Researcher: The site is a helix and adjoining loop on an AsnC family transcriptional regulator from Maricaulaceae. It mixes nonpolar side chains with acidic and polar groups, so a binder must compensate for the water it displaces.

The target is: MRQFYIFIKCELGKTYDVASALVDTLEETRQVHSVSGAFDLLAQFAVDSEADIGRFVNLKVQTISGVKDTQTIICFNAFTRDRGLGD

The starting nanobody is: QLQLVETGGGLVKPGGSLRLSCVVSGFGARPGAMAWVRQAPGKELEWVSSIYAFSGKIYYEDSVKGRFTISTDNAKNTLYLQMSSLKPEDTAVYYCARLTSTIPDDLDALDHWGQGTQVTVSS

In silico complex, binder last:
Amino acid sequence: MRQFYIFIKCELGKTYDVASALVDTLEETRQVHSVSGAFDLLAQFAVDSEADIGRFVNLKVQTISGVKDTQTIICFNAFTRDRGLGD
Amino acid sequence: QLQLVETGGGLVKPGGSLRLSCVVSGFGARPGAMAWVRQAPGKELEWVSSIYAFSGKIYYEDSVKGRFTISTDNAKNTLYLQMSSLKPEDTAVYYCARLTSTIPDDLDALDHWGQGTQVTVSS
């Protein structure tokens, strides 16, 4: 499994509806936070390691009613305490 | 893999009650958007009810409104269908399924299915 994040800008008044759809209808959704700043939501996803992240974002996230814009944050290896400094 | 297992079916007299359960397991299992569908012998699939666990929205097919109640217990990762005032026409195999659409009766948006549980309403 591979994890990544998306910042999501929502249409005015649609942030809860978008968050609900992400959590309710996409099994890949791990966490969704309402955030301050230029975007309205920060969503974490986990996908199969061979999955096309670009296609996932385009076909499953950007098509949710109320999504105005997205910015995908690709994660490389995590730095964790598990088995030392991370890949 | 997401896995769905239905239990609670059986034989019941008209006017009786049953509670169906659907245990959701696998991949950080949470119910999410879930539906109950049923198939009577020789008939096509019929949507029964949907629940969107996060938003709390609940929908019923007209013929079951007021008789059936869908709910979830997130601590147990379990979806329920409480059926009351059962009629012979409620006889069917009942399936729980994961719903991937904001349209509650979208049978084409069901991507994971349980094996089904038989409900028989007869004297």

Modeller: All structures and binding changes here are computed, not measured. Numbering is sequential along each chain, rather than by an antibody scheme.

Researcher: Take the binder mutations Phe27Leu, Tyr52His and Phe54Trp. Phe27 in CDR1 has no lasting contact. In CDR2, Tyr52 rests against target Asp24 and Thr25, while Phe54 covers target Tyr16, Ser20 and Val23, its backbone hydrogen-bonding to Asp24. Do they tend to improve or spoil binding?

Modeller: They tend to spoil predicted binding, so the start remains the running best. No reliable pose emerges. The new rings may fit the helix poorly, but no single mutation can be blamed.

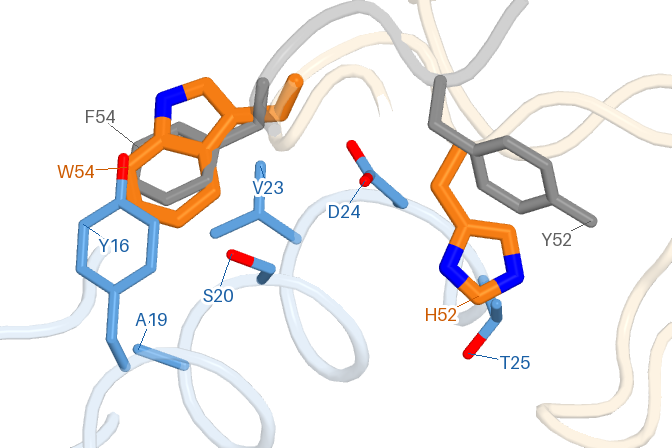
Phe54Trp and Tyr52His near target Tyr16, Ser20, Val23 and Asp24, with old side chains gray, new ones orange and target residues blue. Here and below, any dashes link polar atoms that lie close in one sampled model; only those that persist from model to model count as bonds in the text.

Researcher: Binder Asp108, in CDR3, has no regular target partner. Does Asp108Gly impair binding?

Modeller: No, predicted binding is left intact, and the mutation is not kept. Glycine finds no partner either. Binder Phe27 now meets target Met1, and binder Arg98 meets target Glu27, without evident benefit.

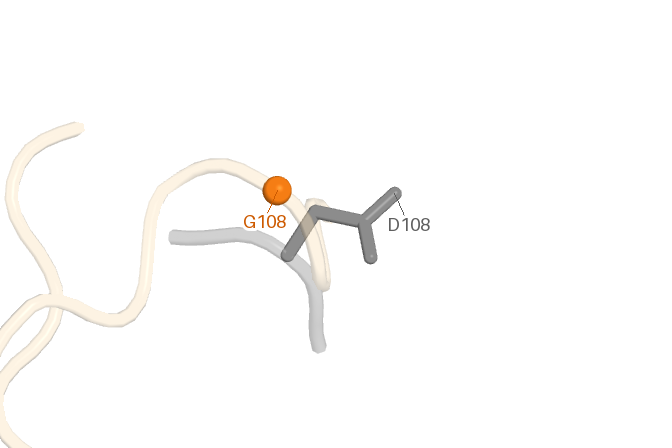
Asp108Gly, with no target residue close enough to draw.

Researcher: How does Tyr52Gly, removing the ring against target Asp24 and Thr25, alter recognition?

Modeller: Predicted recognition worsens, so tyrosine stays. The binder's placement becomes uncertain. Presumably glycine gives up useful packing and loosens CDR2.

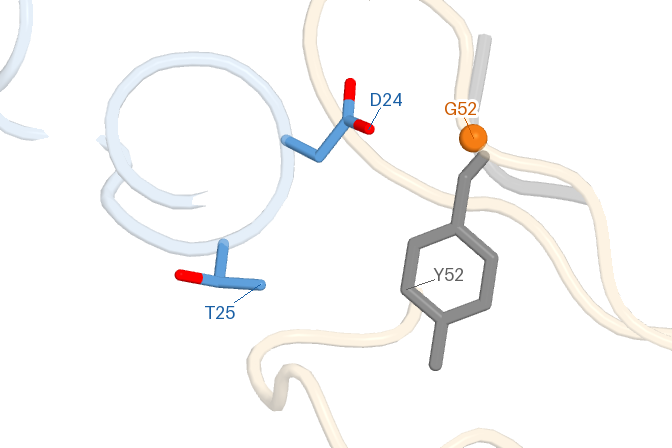
Tyr52Gly beside target Asp24 and Thr25.

Researcher: Binder Ala33 lies against target Asp24, hydrogen-bonded backbone to backbone. The binder's Ser55 backbone also bonds to that aspartate, and binder Leu99 grazes it and target Thr25. Do Ala33Thr, Ser55Met and Leu99Tyr together improve or spoil binding?

Modeller: They are expected to spoil it and are dropped. There is no dependable structure to inspect. All three side chains grow, so crowding around target Asp24 is plausible.

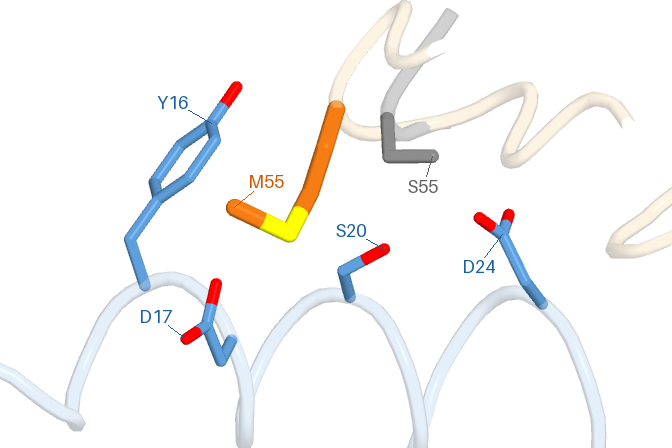
Ser55Met near target Tyr16, Asp17, Ser20 and Asp24.

Researcher: Binder Gly32, in CDR1, only brushes target Asp24. Does Gly32Arg impair binding?

Modeller: No, it improves predicted binding, and this design becomes the running best. Arginine lies along target Asp24 and Thr25 and hydrogen-bonds to their backbones. Salt bridges also appear from binder Lys57 to target Asp17 and binder Arg98 to target Glu27. A long, positive hydrogen-bond donor probably suits the exposed carbonyls at this acidic helix end.

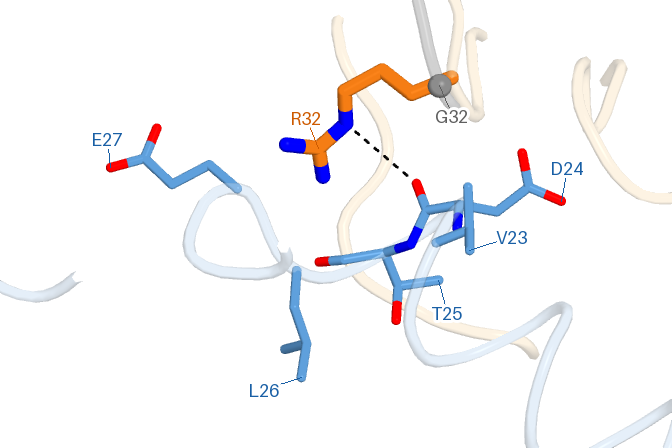
Gly32Arg beside target Asp24, Thr25 and Glu27.

Researcher: Binder Ser55 bonds through its backbone to target Asp24. How does Ser55Phe alter recognition?

Modeller: Modelled recognition worsens greatly, and serine stays. No convincing pose is found. Phenylalanine has the same backbone groups, so its bulk may be what disrupts the loop's fit.

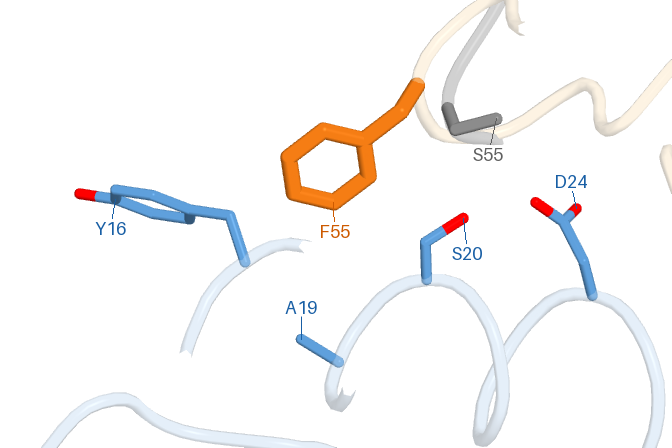
Ser55Phe near target Tyr16, Ser20 and Asp24.

Researcher: Binder Arg32 holds target Asp24 and Thr25, binder Ala53 bonds through its backbone to that aspartate, and binder Thr102 skims target Ala21 and Thr25. Do Arg32Tyr, Ala53Lys and Thr102Ser improve or spoil binding?

Modeller: They spoil predicted binding badly, and the running best stands. Tyrosine touches target Val23 and Asp24 without arginine's hydrogen bonds, while the other two positions keep their contacts. Binder Ser55 gains a bond to target Asp24, but binder Ala33 loses its packing there, and binder Arg30 loses its bonds to target Val23 and Leu26. A disturbed CDR1 seems likely, though no mutation is isolated.

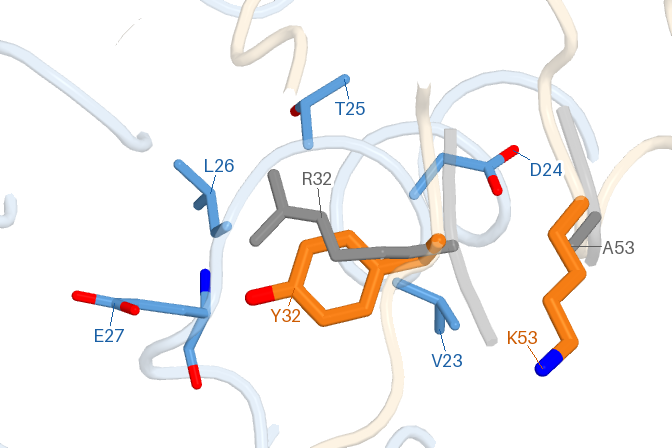
Arg32Tyr and Ala53Lys near target Val23, Asp24 and Thr25.

Researcher: Binder Phe54 covers target Tyr16, Ser20 and Val23 and bonds to Asp24, while binder Leu99 just reaches target Asp24 and Thr25. Do Phe54Val and Leu99Pro impair binding?

Modeller: No, computed binding improves, and both join Gly32Arg in the running best. Valine fits against target Ser20, Val23 and Asp24, its backbone bonding to Tyr16 and Asp24. Proline's contact remains marginal. Binder Arg32 gains a salt bridge to target Glu27, binder Ala33 another bond to target Asp24, and binder Arg30 packing against target Val23, although binder Lys57 loses its bridge. Valine may let CDR2 sit closer and proline may steady CDR3, but the credit cannot be divided.

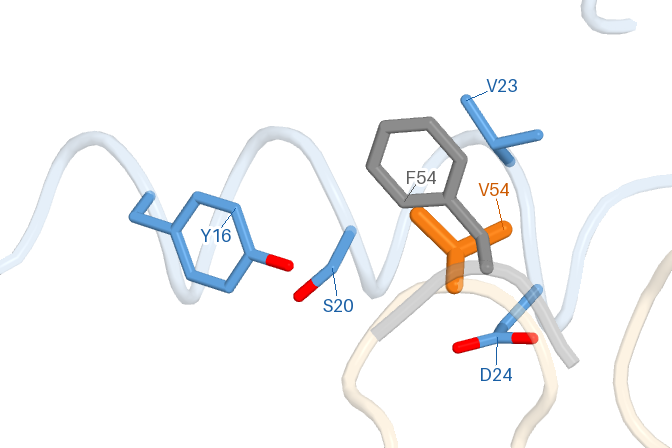
Phe54Val beside target Tyr16, Ser20, Val23 and Asp24.

Researcher: Binder Arg30 hydrogen-bonds to the backbones of target Val23 and Leu26, and binder Val54 sits on the helix as just described. How do Arg30Asn and Val54Ile alter recognition?

Modeller: Recognition is predicted to worsen, so neither is kept. Asparagine makes no lasting contact, whereas isoleucine reproduces valine's contacts, and binder Thr102 settles against target Ala21. The likeliest explanation is that asparagine is too short to reach the target backbone.

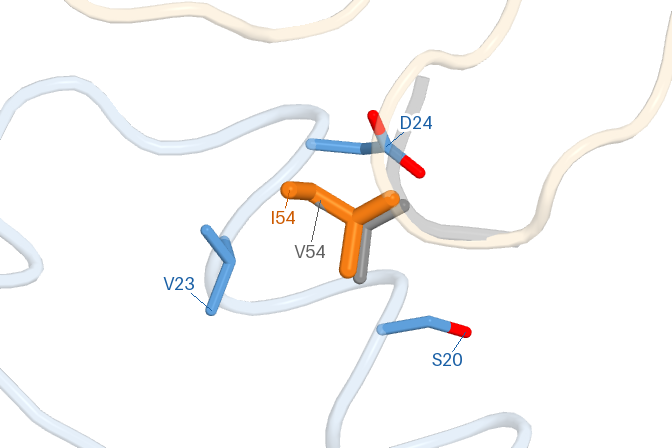
Val54Ile beside target Ser20, Val23 and Asp24.

Researcher: Binder Asp105 and Asp108, in CDR3, lack consistent target contacts. Do Asp105Gly and Asp108Gly improve or spoil binding?

Modeller: They seem to do neither in the predictions, so the running best is unchanged. Neither glycine engages the target, and these charges are probably too distant to matter much.

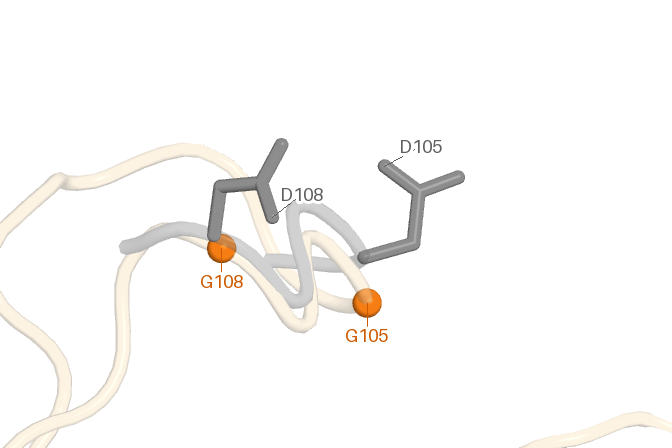
Asp105Gly and Asp108Gly, with no target residue within drawing range.

Researcher: Binder Pro31 lightly touches target Val23, and binder Asp108 has no partner. Does Pro31Ile with Asp108Gly impair binding?

Modeller: No, modelled binding stays about the same, and the pair is not carried forward. Neither new residue holds a contact, suggesting that proline's light touch is dispensable.

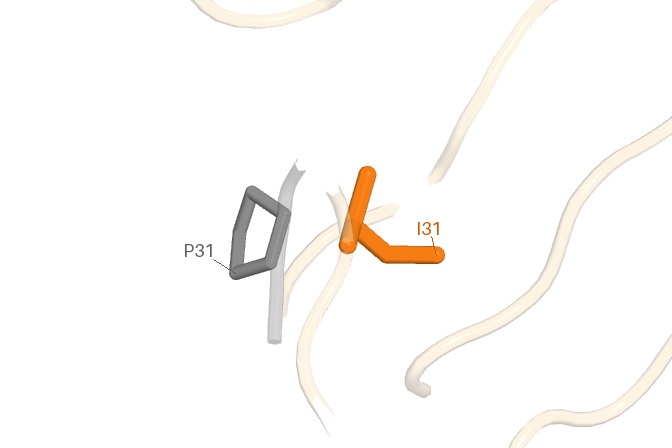
Pro31Ile, with no target residue near enough to show.

Researcher: How does Ser55Pro alter recognition, given that serine's backbone bond to target Asp24?

Modeller: Predicted recognition worsens sharply, so serine remains. Proline loses that bond and only grazes target Ser20. Target Asp24 also loses its backbone pairing with binder Ala33 and its packing with binder Val54, which gains a bond to target Ser20. Binder Arg30 shifts its packing from target Val23 to Thr29. Proline has no backbone NH to donate, which probably unsettles the network around the aspartate.

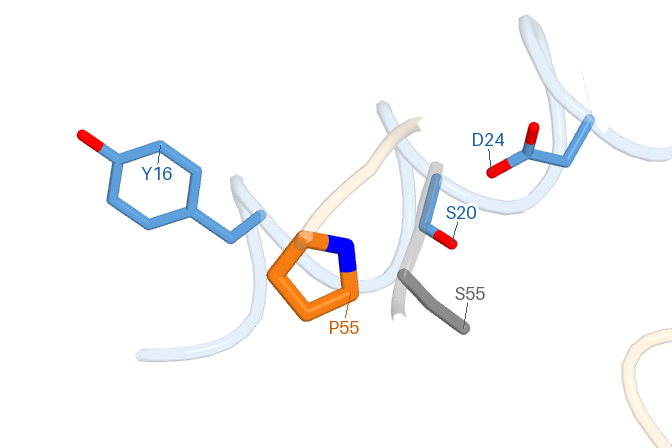
Ser55Pro near target Tyr16, Ser20 and Asp24.

Researcher: Binder Arg32 bonds to target Asp24's backbone and pairs with Glu27, while binder Val54 contacts target Ser20, Val23 and Asp24. Do Arg32Lys and Val54Ile improve or spoil binding?

Modeller: They are predicted to spoil it severely and are discarded. No trustworthy pose results. Lysine keeps the charge but lacks arginine's flat, multiply donating guanidinium group. That may be the trouble, although isoleucine, also present in an earlier losing design, could contribute.

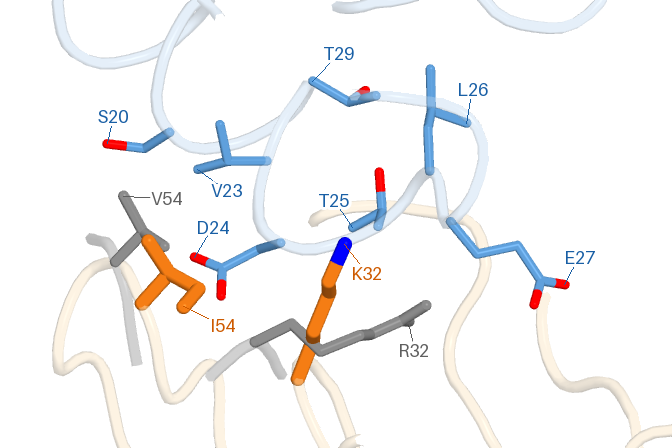
Val54Ile and Arg32Lys near target Ser20, Val23, Asp24 and Glu27.

Researcher: Binder Pro99 makes only glancing contact with target Asp24 and Thr25. Does Pro99Ser impair binding?

Modeller: Yes, predicted binding is heavily impaired, and proline stays. The binder cannot be placed reliably, and such faint contacts don't explain the loss. Since leucine also supports a pose, a nonpolar residue here may help shape CDR3.

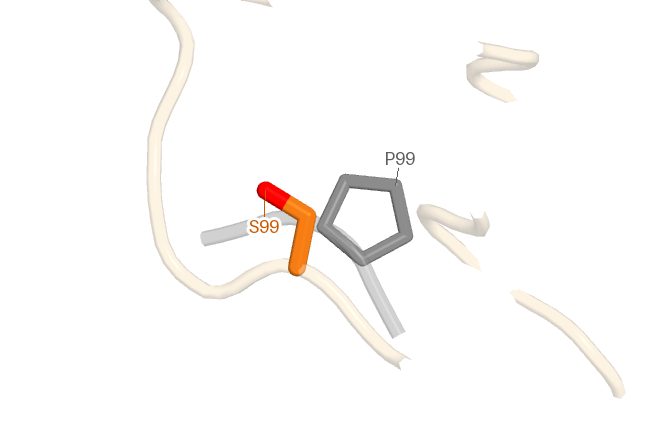
Pro99Ser, with no target residue close enough to appear.

Researcher: Binder Arg98 forms a salt bridge with target Glu27. How does Arg98Leu alter recognition?

Modeller: Computed recognition becomes far worse, so arginine is retained. No clear binding arrangement emerges. Leucine cannot pair with a carboxylate, and this lone mutation suggests that the bridge matters.

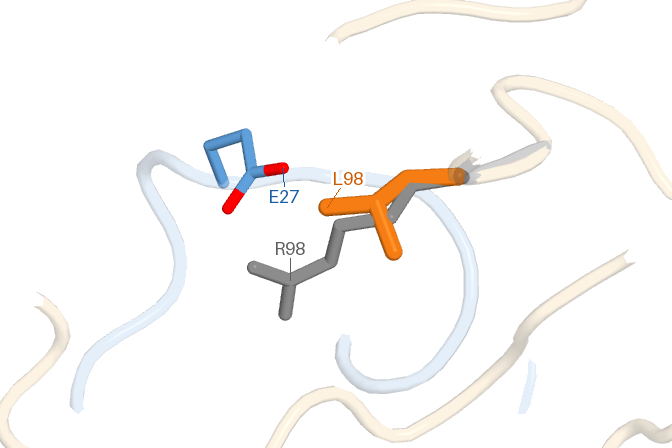
Arg98Leu laid onto the earlier design's pose, beside target Glu27.

Researcher: Binder Arg32 and Arg98 both pair with target Glu27, and the former also contacts target Asp24 and Thr25. Do Arg32Glu and Arg98Tyr improve or spoil binding?

Modeller: They are expected to spoil it greatly, and the running best holds. The pose is unresolved, but neither replacement can form those salt bridges, and glutamate probably adds repulsion from the acidic patch.

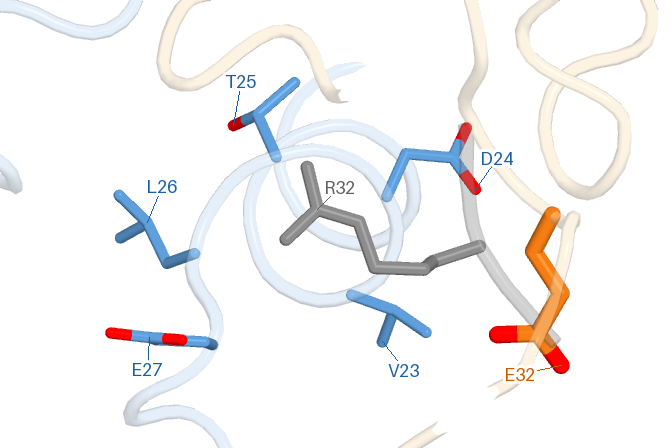
Arg32Glu near target Asp24, Thr25 and Glu27.

Researcher: Binder Pro31 brushes target Val23, while binder Asp105 and Asp111 have no persistent contacts. Do Pro31Ile, Asp105Gly and Asp111Gly impair binding?

Modeller: No, they improve predicted binding, and all enter the running best. None contacts the target steadily, though binder Thr102 now rests against target Ala21, so the contacts explain little. Binder Asp111 lies near target Glu27 in the starting design, hinting at relieved repulsion. The other two mutations appear in neutral designs, but Asp111Gly is never tried alone.

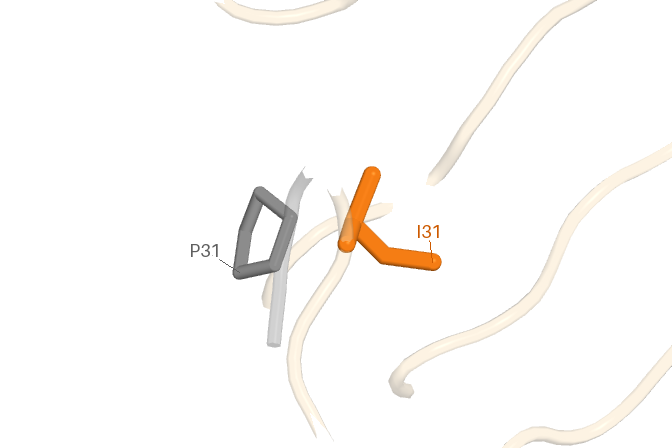
Pro31Ile, with no target residue near enough to draw.

Researcher: Which design is best overall?

Modeller: The one carrying Pro31Ile, Gly32Arg, Phe54Val, Leu99Pro, Asp105Gly and Asp111Gly. Its predicted binding is far better than the start's, with moderate confidence in the interface.

Its sequence is: QLQLVETGGGLVKPGGSLRLSCVVSGFGARIRAMAWVRQAPGKELEWVSSIYAVSGKIYYEDSVKGRFTISTDNAKNTLYLQMSSLKPEDTAVYYCARPTSTIPGDLDALGHWGQGTQVTVSS

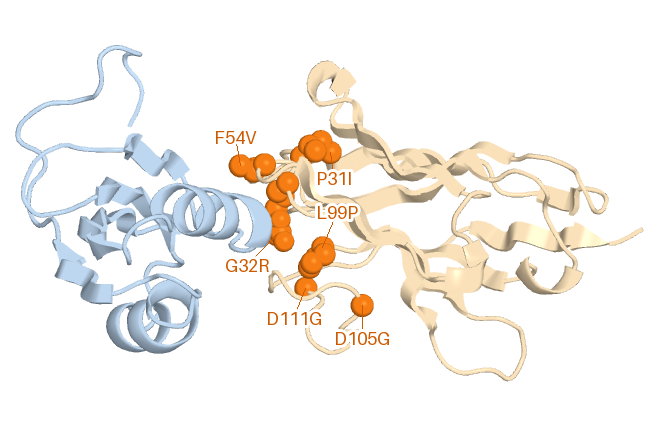
The whole final complex, with the target pale blue, the binder pale orange and side chains that differ from the start as orange spheres.

Researcher: What does this target want from a binder?

Modeller: The predictions favor surrounding target Asp24 with backbone hydrogen bonds from binder positions 33, 53, 54 and 55, here compact alanine, alanine, valine and serine, with binder Tyr52 packed alongside. They also favor three binder arginines: Arg30 for the backbone of target Val23 and Leu26, Arg32 for target Asp24's backbone and Glu27's charge, and Arg98 for that same glutamate. In CDR3 they favor proline over serine at 99, and possibly less negative charge.

They disfavor phenylalanine or proline at binder position 55, glycine at 52 and leucine at 98. Every design replacing one of the three arginines fares worse, even with lysine, although the evidence at binder positions 30 and 32 comes from combined mutations.